# A nanobody against a RelE-family toxin

The target was a RelE-family toxin from Desulfuromonadia, or possibly one domain of it. The nanobody was modelled against a largely helical face of the toxin, bordered by a strand, where hydrophobic side chains lay among acidic and polar ones.

Target sequence: MFELIVRPEAESELADAFDWYEDRVSGLGSDFLLNVDAAFHSILRNPRQFPVVHNNLRRTLIRRFPYQIFFLLEETRVVVLAVFHAKRNPRRWMKRGG

Starting nanobody: QVQLQESGGGLVQAGGSLRLSCAVSGIDFSEAIMYWYRQAPGKQRELVAIILRLGATLYADSAKGRFTISRDNTKNTVYLQMDNLKPEDTAVYYCNALIRGERYWGQGTQVTVSS

Structure prediction before any mutation:
């Protein structure tokens, strides 16, 4: 069983996305978070199903929302480094991995 | 039946601390996203903090650095540790659970911060 660690930068990105969606439609931010949680469960259940995309970083998509989760797999932990909109410049999250 | 019961509110001097608890029954707590909201007199209810099923946390700007949300799935309880309290934190604090698309609210606990 892997421990889930969410880095402060990723927490801020989740909070920003929640606020943005909730401001558009009441309840949409909560729907976003439900799908984030589902993605976290999927990662912890089988983190190796998600291939490495750069320097030991792995990536998965969030259902129904155009966001990606980037994480590292460690011996006992999954470390979520970033939660980015799919169209963002990949260099932003690559710097966090190293 | 679903019950959310907040406790731990009270009167505290500015700069002080309180720990709120919300005990949850009647739902599968481990599958719920838990929220703390607050409502000051004459104001709209506002978000304070969120904790996801696996423990990731999100905070409103007013809470960052001062408040900590946590959960204990073995006790079906969510907590809000509030430090460095200010008079503007005076409000009724509510816990809220979201599970399978349904929201459940507690009845609230009063927090009063005197100057």

Residues are numbered sequentially along each chain, without an antibody numbering scheme. All structures and effects on binding were computed rather than measured, and may be mistaken.

At the start, the nanobody's CDR2 supplied most of the contacts, reaching from the target's Glu11 and Leu14 across Leu33 and Asp37 to Phe40 and Leu44. CDR1 and CDR3 met the target around Ser30 and Leu34. Each variant was made from the best design so far, called the parent, and compared with it.

## The helix from Ser30 to Phe40

Leu52Lys, in CDR2, was strongly disfavored by the calculation. The leucine had rested against the target's Leu33, Asp37 and Phe40, whereas the lysine variant could not be placed reliably on the toxin. Despite the nearby acid, this mostly hydrophobic spot was probably a costly place to bury a charge.

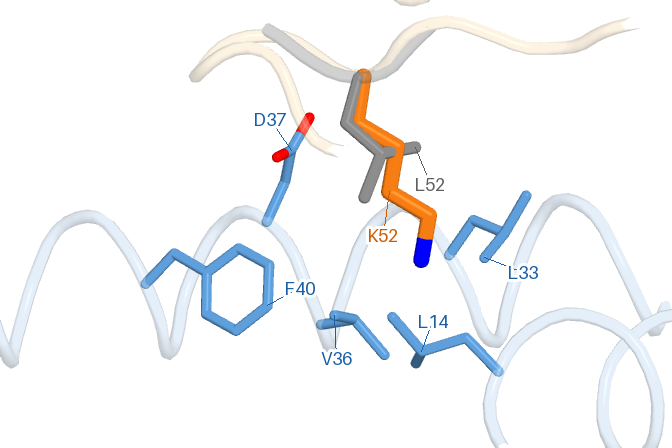
Leu52Lys is overlaid on the parent's pose near target Leu14, Leu33, Val36, Asp37 and Phe40, with the old side chain gray, the new one orange and target residues blue. These views use one predicted model apiece and draw its polar contacts as dashes; the discussion ignores those that don't recur across predictions.

Tyr35Trp in CDR1, together with Arg103Asn in CDR3, left predicted affinity about level. Both original residues had hydrogen-bonded to the target's Ser30. The tryptophan instead lay against Phe18, Ser30 and Leu33, while the asparagine made no lasting contact. New packing may have offset the lost bonds, or those bonds may have mattered little. The parent was kept.

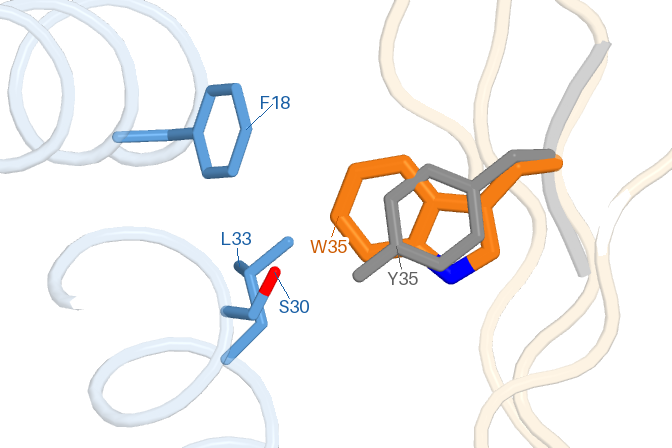
Tyr35Trp is shown with target Phe18, Ser30 and Leu33.

With Leu52Gln, predicted affinity fell sharply. The leucine's contacts with the target's Leu33, Asp37 and Phe40 gave way to an uncertain binding pose. Glutamine is neutral, which suggested that polarity, even without charge, was poorly tolerated here.

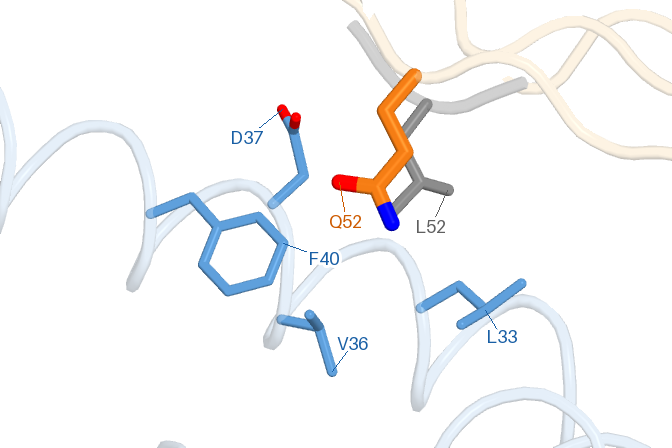
Leu52Gln is shown with target Leu33, Val36, Asp37 and Phe40.

## The strand and the Ser30 margin

Ala56Val, in CDR2, was predicted to boost binding. Alanine had touched only Val6 on the target's strand, and valine kept that contact while also reaching Phe40. Its extra methyl groups probably filled hydrophobic space between strand and helix. This variant became the parent.

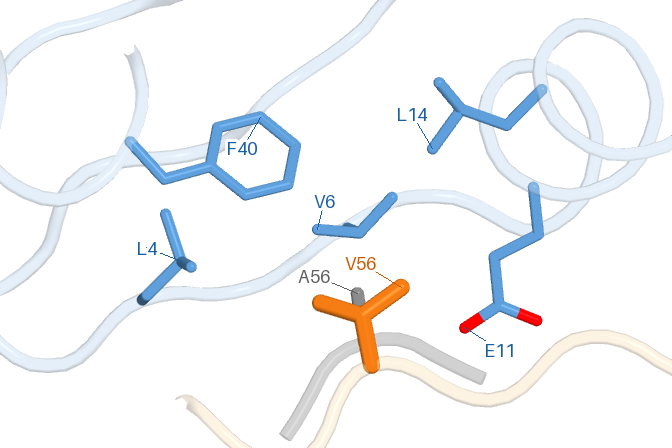
Ala56Val is shown with target Leu4, Val6, Glu11, Leu14 and Phe40.

Arg103His was superior by the score and was carried forward. Arginine's hydrogen bond to the target's Ser30 was replaced by a mere graze from histidine. Elsewhere, the binder's Arg53 regained a backbone hydrogen bond to the target's Asp37, present in the starting design. The local contacts did not explain the gain, but the arginine's bond to Ser30 appeared dispensable.

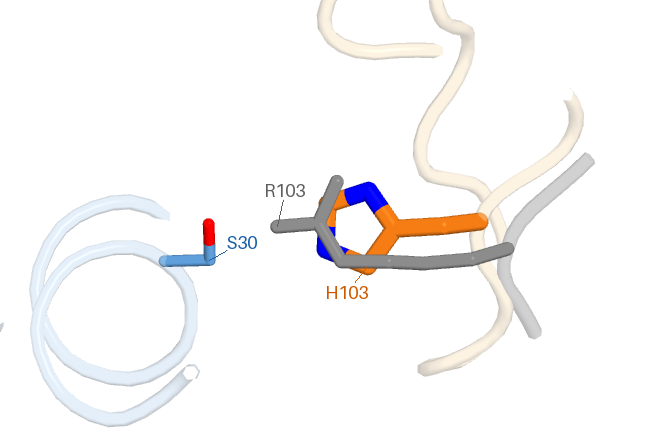
Arg103His is shown with target Ser30.

## CDR2 between Glu11 and Asp37

Leu52Lys, made in this new parent, was predicted to diminish binding greatly. Leucine had packed against the target's Leu33 and Asp37, and with lysine there was again no dependable pose. The apparent need for a nonpolar side chain had persisted through the changes at positions 56 and 103.

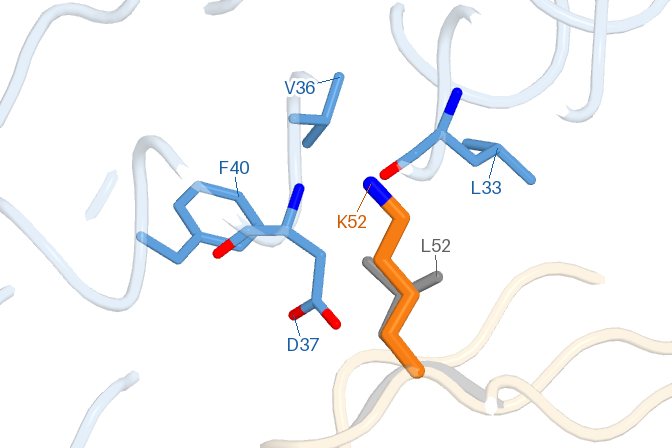
Leu52Lys is overlaid on the parent's pose beside target Leu33, Val36, Asp37 and Phe40.

Thr57Ile made no appreciable difference to the score and was not retained. In this parent the threonine only brushed the target's Glu11, and isoleucine did the same. The added hydrophobic surface apparently found nothing to cover.

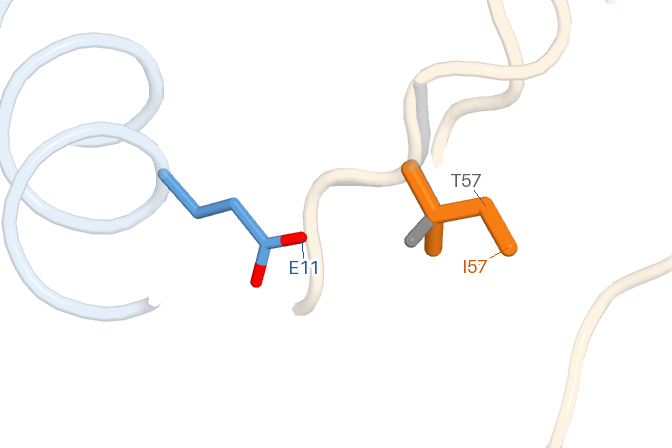
Thr57Ile is shown with target Glu11.

Leu58Phe proved far inferior by the score. Leucine had packed against the target's Glu11, Leu14 and Leu33, and phenylalanine kept the first two but lost Leu33. The binder's Leu52 also lost Leu33, and Arg53 lost its backbone bond to Asp37. The rigid ring may have shifted CDR2 out of its seat. A new hydrogen bond from binder Lys64 to target Ser12 and closer packing of His103 on Ser30 did not compensate.

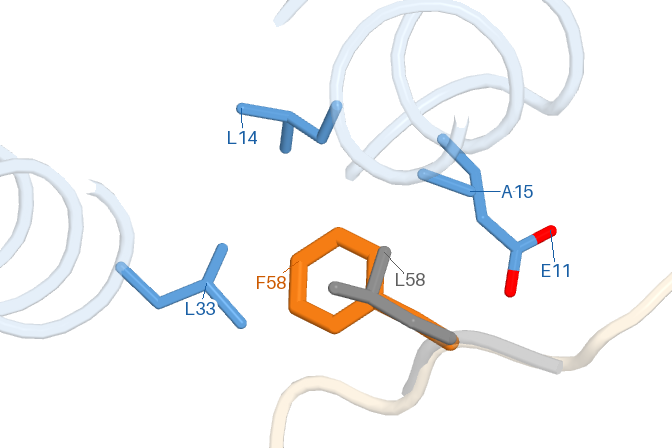
Leu58Phe is shown with target Glu11, Leu14, Ala15 and Leu33.

## Beside Asp37 and His41

Predicted affinity rose with Arg53Ile, which entered the parent. Arginine had formed a salt bridge with the target's Asp37, besides packing against it and hydrogen-bonding through the backbone. Isoleucine kept the packing and the backbone bond but gave up the ion pair. An exposed salt bridge often barely repays the cost of shedding water and ordering a long side chain, which may have been the case here.

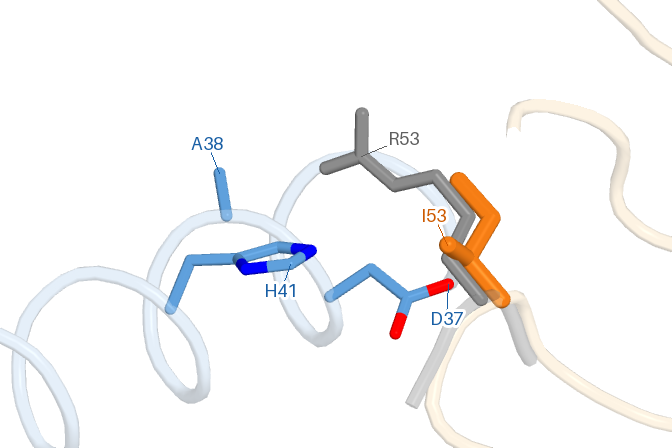
Arg53Ile is shown with target Asp37, Ala38 and His41.

The combination of Asp28Thr in CDR1 and Ile53Ser was favored by the calculation, and both edits were kept. Neither residue at position 28 held a steady contact with the toxin. Serine preserved the backbone bond to Asp37 and exchanged isoleucine's packing for hydrogen bonds to Asp37 and His41, polar partners well suited to a small hydroxyl side chain. The binder's Ile33 gained contact with Asp37 and Leu52 with Phe40, while Leu58 lost Glu11 and Leu33. Serine was a plausible source of the gain, but neither edit was tested alone.

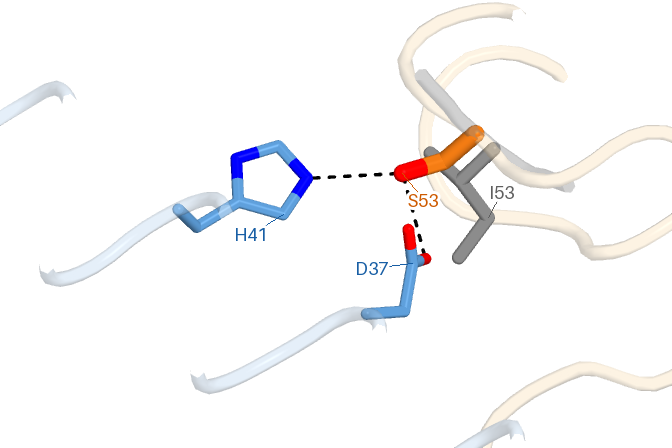
Ile53Ser is shown with target Asp37 and His41.

## The patches around Leu14 and Phe40

The calculation was indifferent to Thr57Asn, so threonine stayed. Like the threonine, asparagine scarcely reached the target's Glu11. With polar and hydrophobic replacements behaving alike, position 57 seemed to lie outside the working interface.

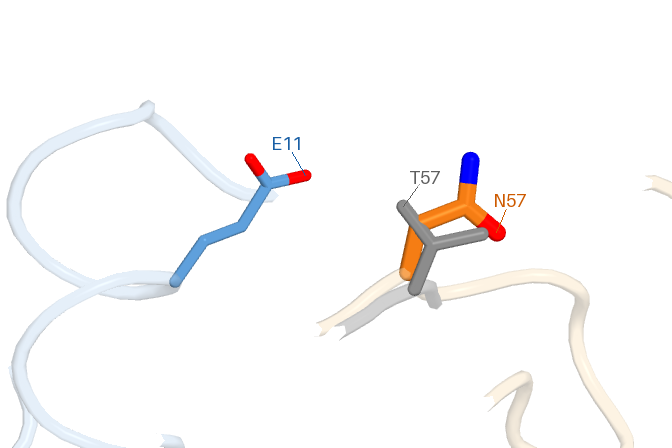
Thr57Asn is shown with target Glu11.

Leu58Trp brought a steep fall in predicted affinity. Leucine had sat against the target's Leu14 and Ala15, whereas tryptophan lay against Ala15 and Phe18, giving up Leu14. As with phenylalanine, hydrophobicity alone was not enough, and the site seemed to select for leucine's size and shape.

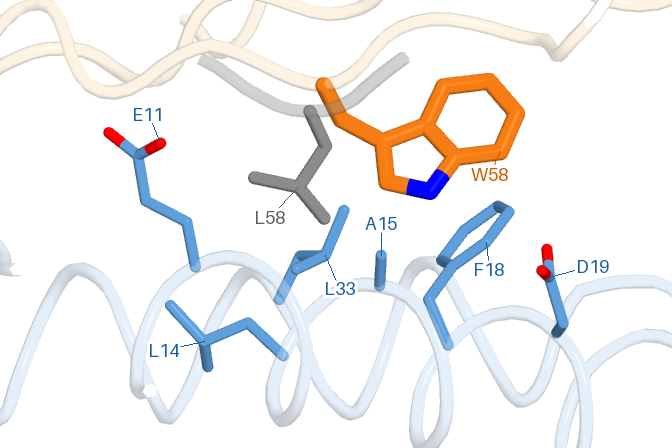
Leu58Trp is shown with target Glu11, Leu14, Ala15, Phe18, Asp19 and Leu33.

Leu52Ile paired with Leu58Phe was heavily disfavored by the calculation. Isoleucine kept the target's Asp37 and Phe40 but lost Leu33, which phenylalanine picked up alongside Leu14 and Ala15. Packing also lapsed between binder Ile33 and Asp37, Tyr35 and Phe18, and Val56 and Phe40, suggesting a looser fit overall. Because Leu58Phe alone had been costly in an earlier parent, the effect of isoleucine remained unresolved.

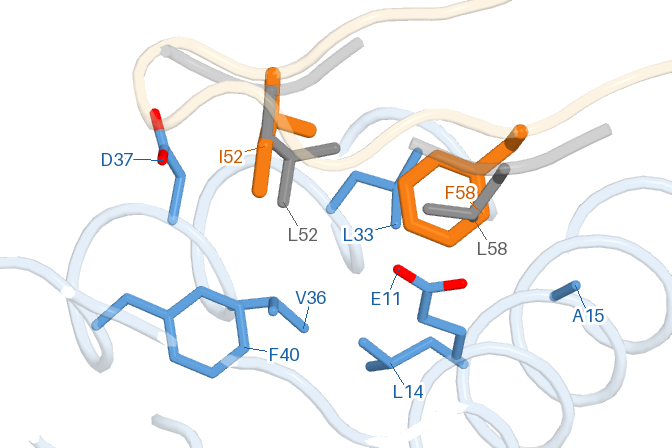
Leu52Ile and Leu58Phe are shown with target Glu11, Leu14, Ala15, Leu33, Val36, Asp37 and Phe40.

Together, Leu54Ala and Leu58Asn were predicted to diminish binding severely. Leu54 had spanned the target's Leu4, Phe40, His41 and Leu44. Alanine retained Phe40 and His41 and made backbone hydrogen bonds to Asp37 and His41, but reached neither target leucine. Asn58 kept Ala15 and lost Leu14, and the binder's Tyr35 parted from Phe18. Lost hydrophobic contact probably outweighed the new bonds, though the cost could not be divided between the edits.

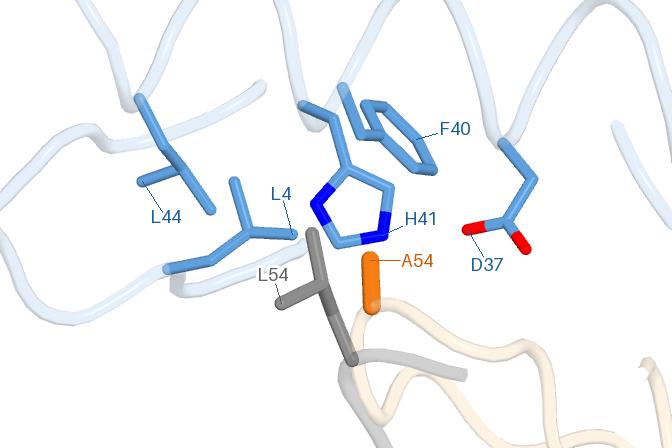
Leu54Ala is shown with target Leu4, Asp37, Phe40, His41 and Leu44.

## Phe18 and Leu44

Tyr35Asn left predicted binding essentially unchanged and was not adopted. Tyrosine had packed against the target's Phe18 and hydrogen-bonded to Ser30, while asparagine made no persistent contact. The binder's Leu58 regained Leu33, perhaps in compensation, but the tyrosine's contacts appeared to be expendable.

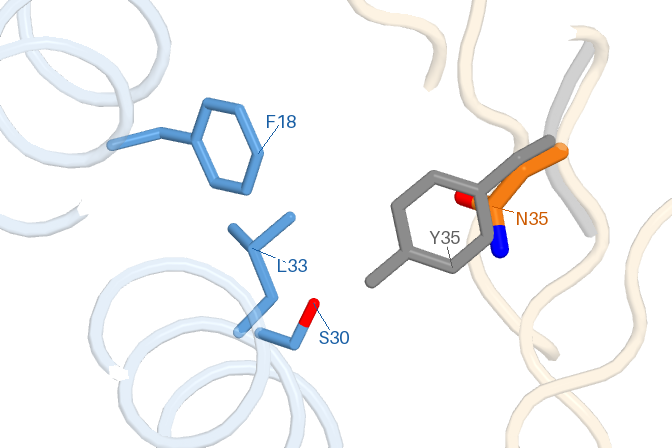
Tyr35Asn is shown with target Phe18, Ser30 and Leu33.

The variant carrying Tyr35Leu and Leu54Met was much inferior by the score. Leu35 lost the tyrosine's contacts with the target's Phe18 and Ser30. Methionine kept Leu4, Phe40 and His41 but missed Leu44, and the binder's Leu58 lost Ala15. Since asparagine had shed the same contacts at position 35 without penalty, the flexible methionine was the likelier cause, although it was never tested alone.

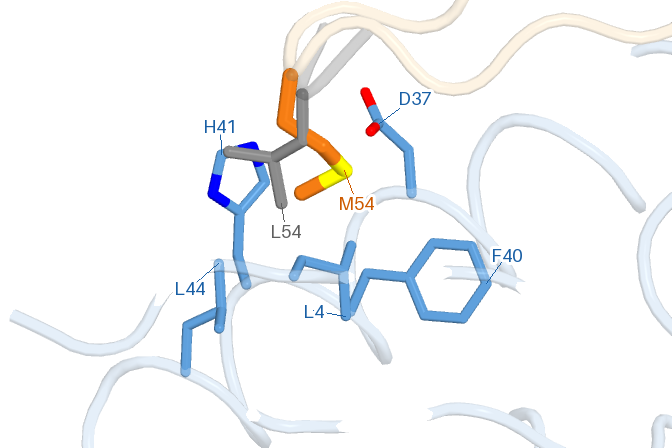
Leu54Met is shown with target Leu4, Asp37, Phe40, His41 and Leu44.

## The complex as a whole

The best design overall carried Asp28Thr, Arg53Ser, Ala56Val and Arg103His. It was far superior to the starting nanobody by the score, and its interface was predicted with confidence.

Final nanobody: QVQLQESGGGLVQAGGSLRLSCAVSGITFSEAIMYWYRQAPGKQRELVAIILSLGVTLYADSAKGRFTISRDNTKNTVYLQMDNLKPEDTAVYYCNALIRGEHYWGQGTQVTVSS

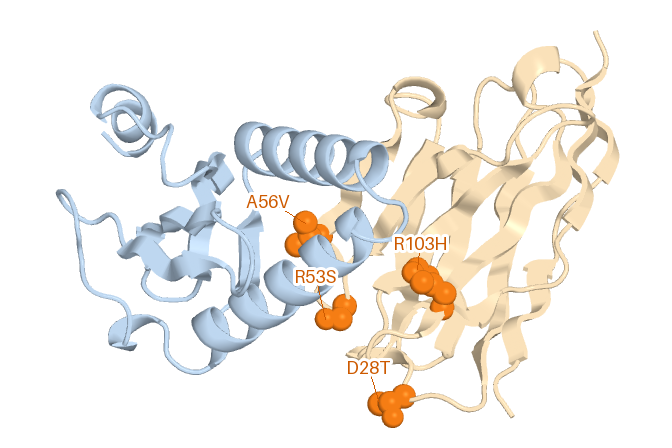
The final complex is shown with the target pale blue, the binder pale orange and the side chains that differ from the start as orange spheres.

Against this target, the predictions favored a closely fitted aliphatic CDR2. They supported leucine at binder position 52 against the target's Leu33, Asp37 and Phe40, leucine at 58 against Leu14 and Ala15, and valine at 56 between Val6 and Phe40. Leucine also seemed preferable at 54, reaching Leu4 and Leu44, although that evidence came only from paired edits. The binder's Ile33, Leu47, Ile50 and Leu98 extended the hydrophobic surface but were never varied.

At the polar rim, the calculation preferred an uncharged residue at 53 that kept the backbone bond to Asp37, with serine also bonding to His41 in the best design. It preferred histidine to arginine at 103 and tolerated substitutions at 35 and 57. The changes to avoid, by these predictions, were charged or polar side chains at 52, aromatic rings at 58 and, less certainly, any trimming or reshaping of the leucines at 54 and 58.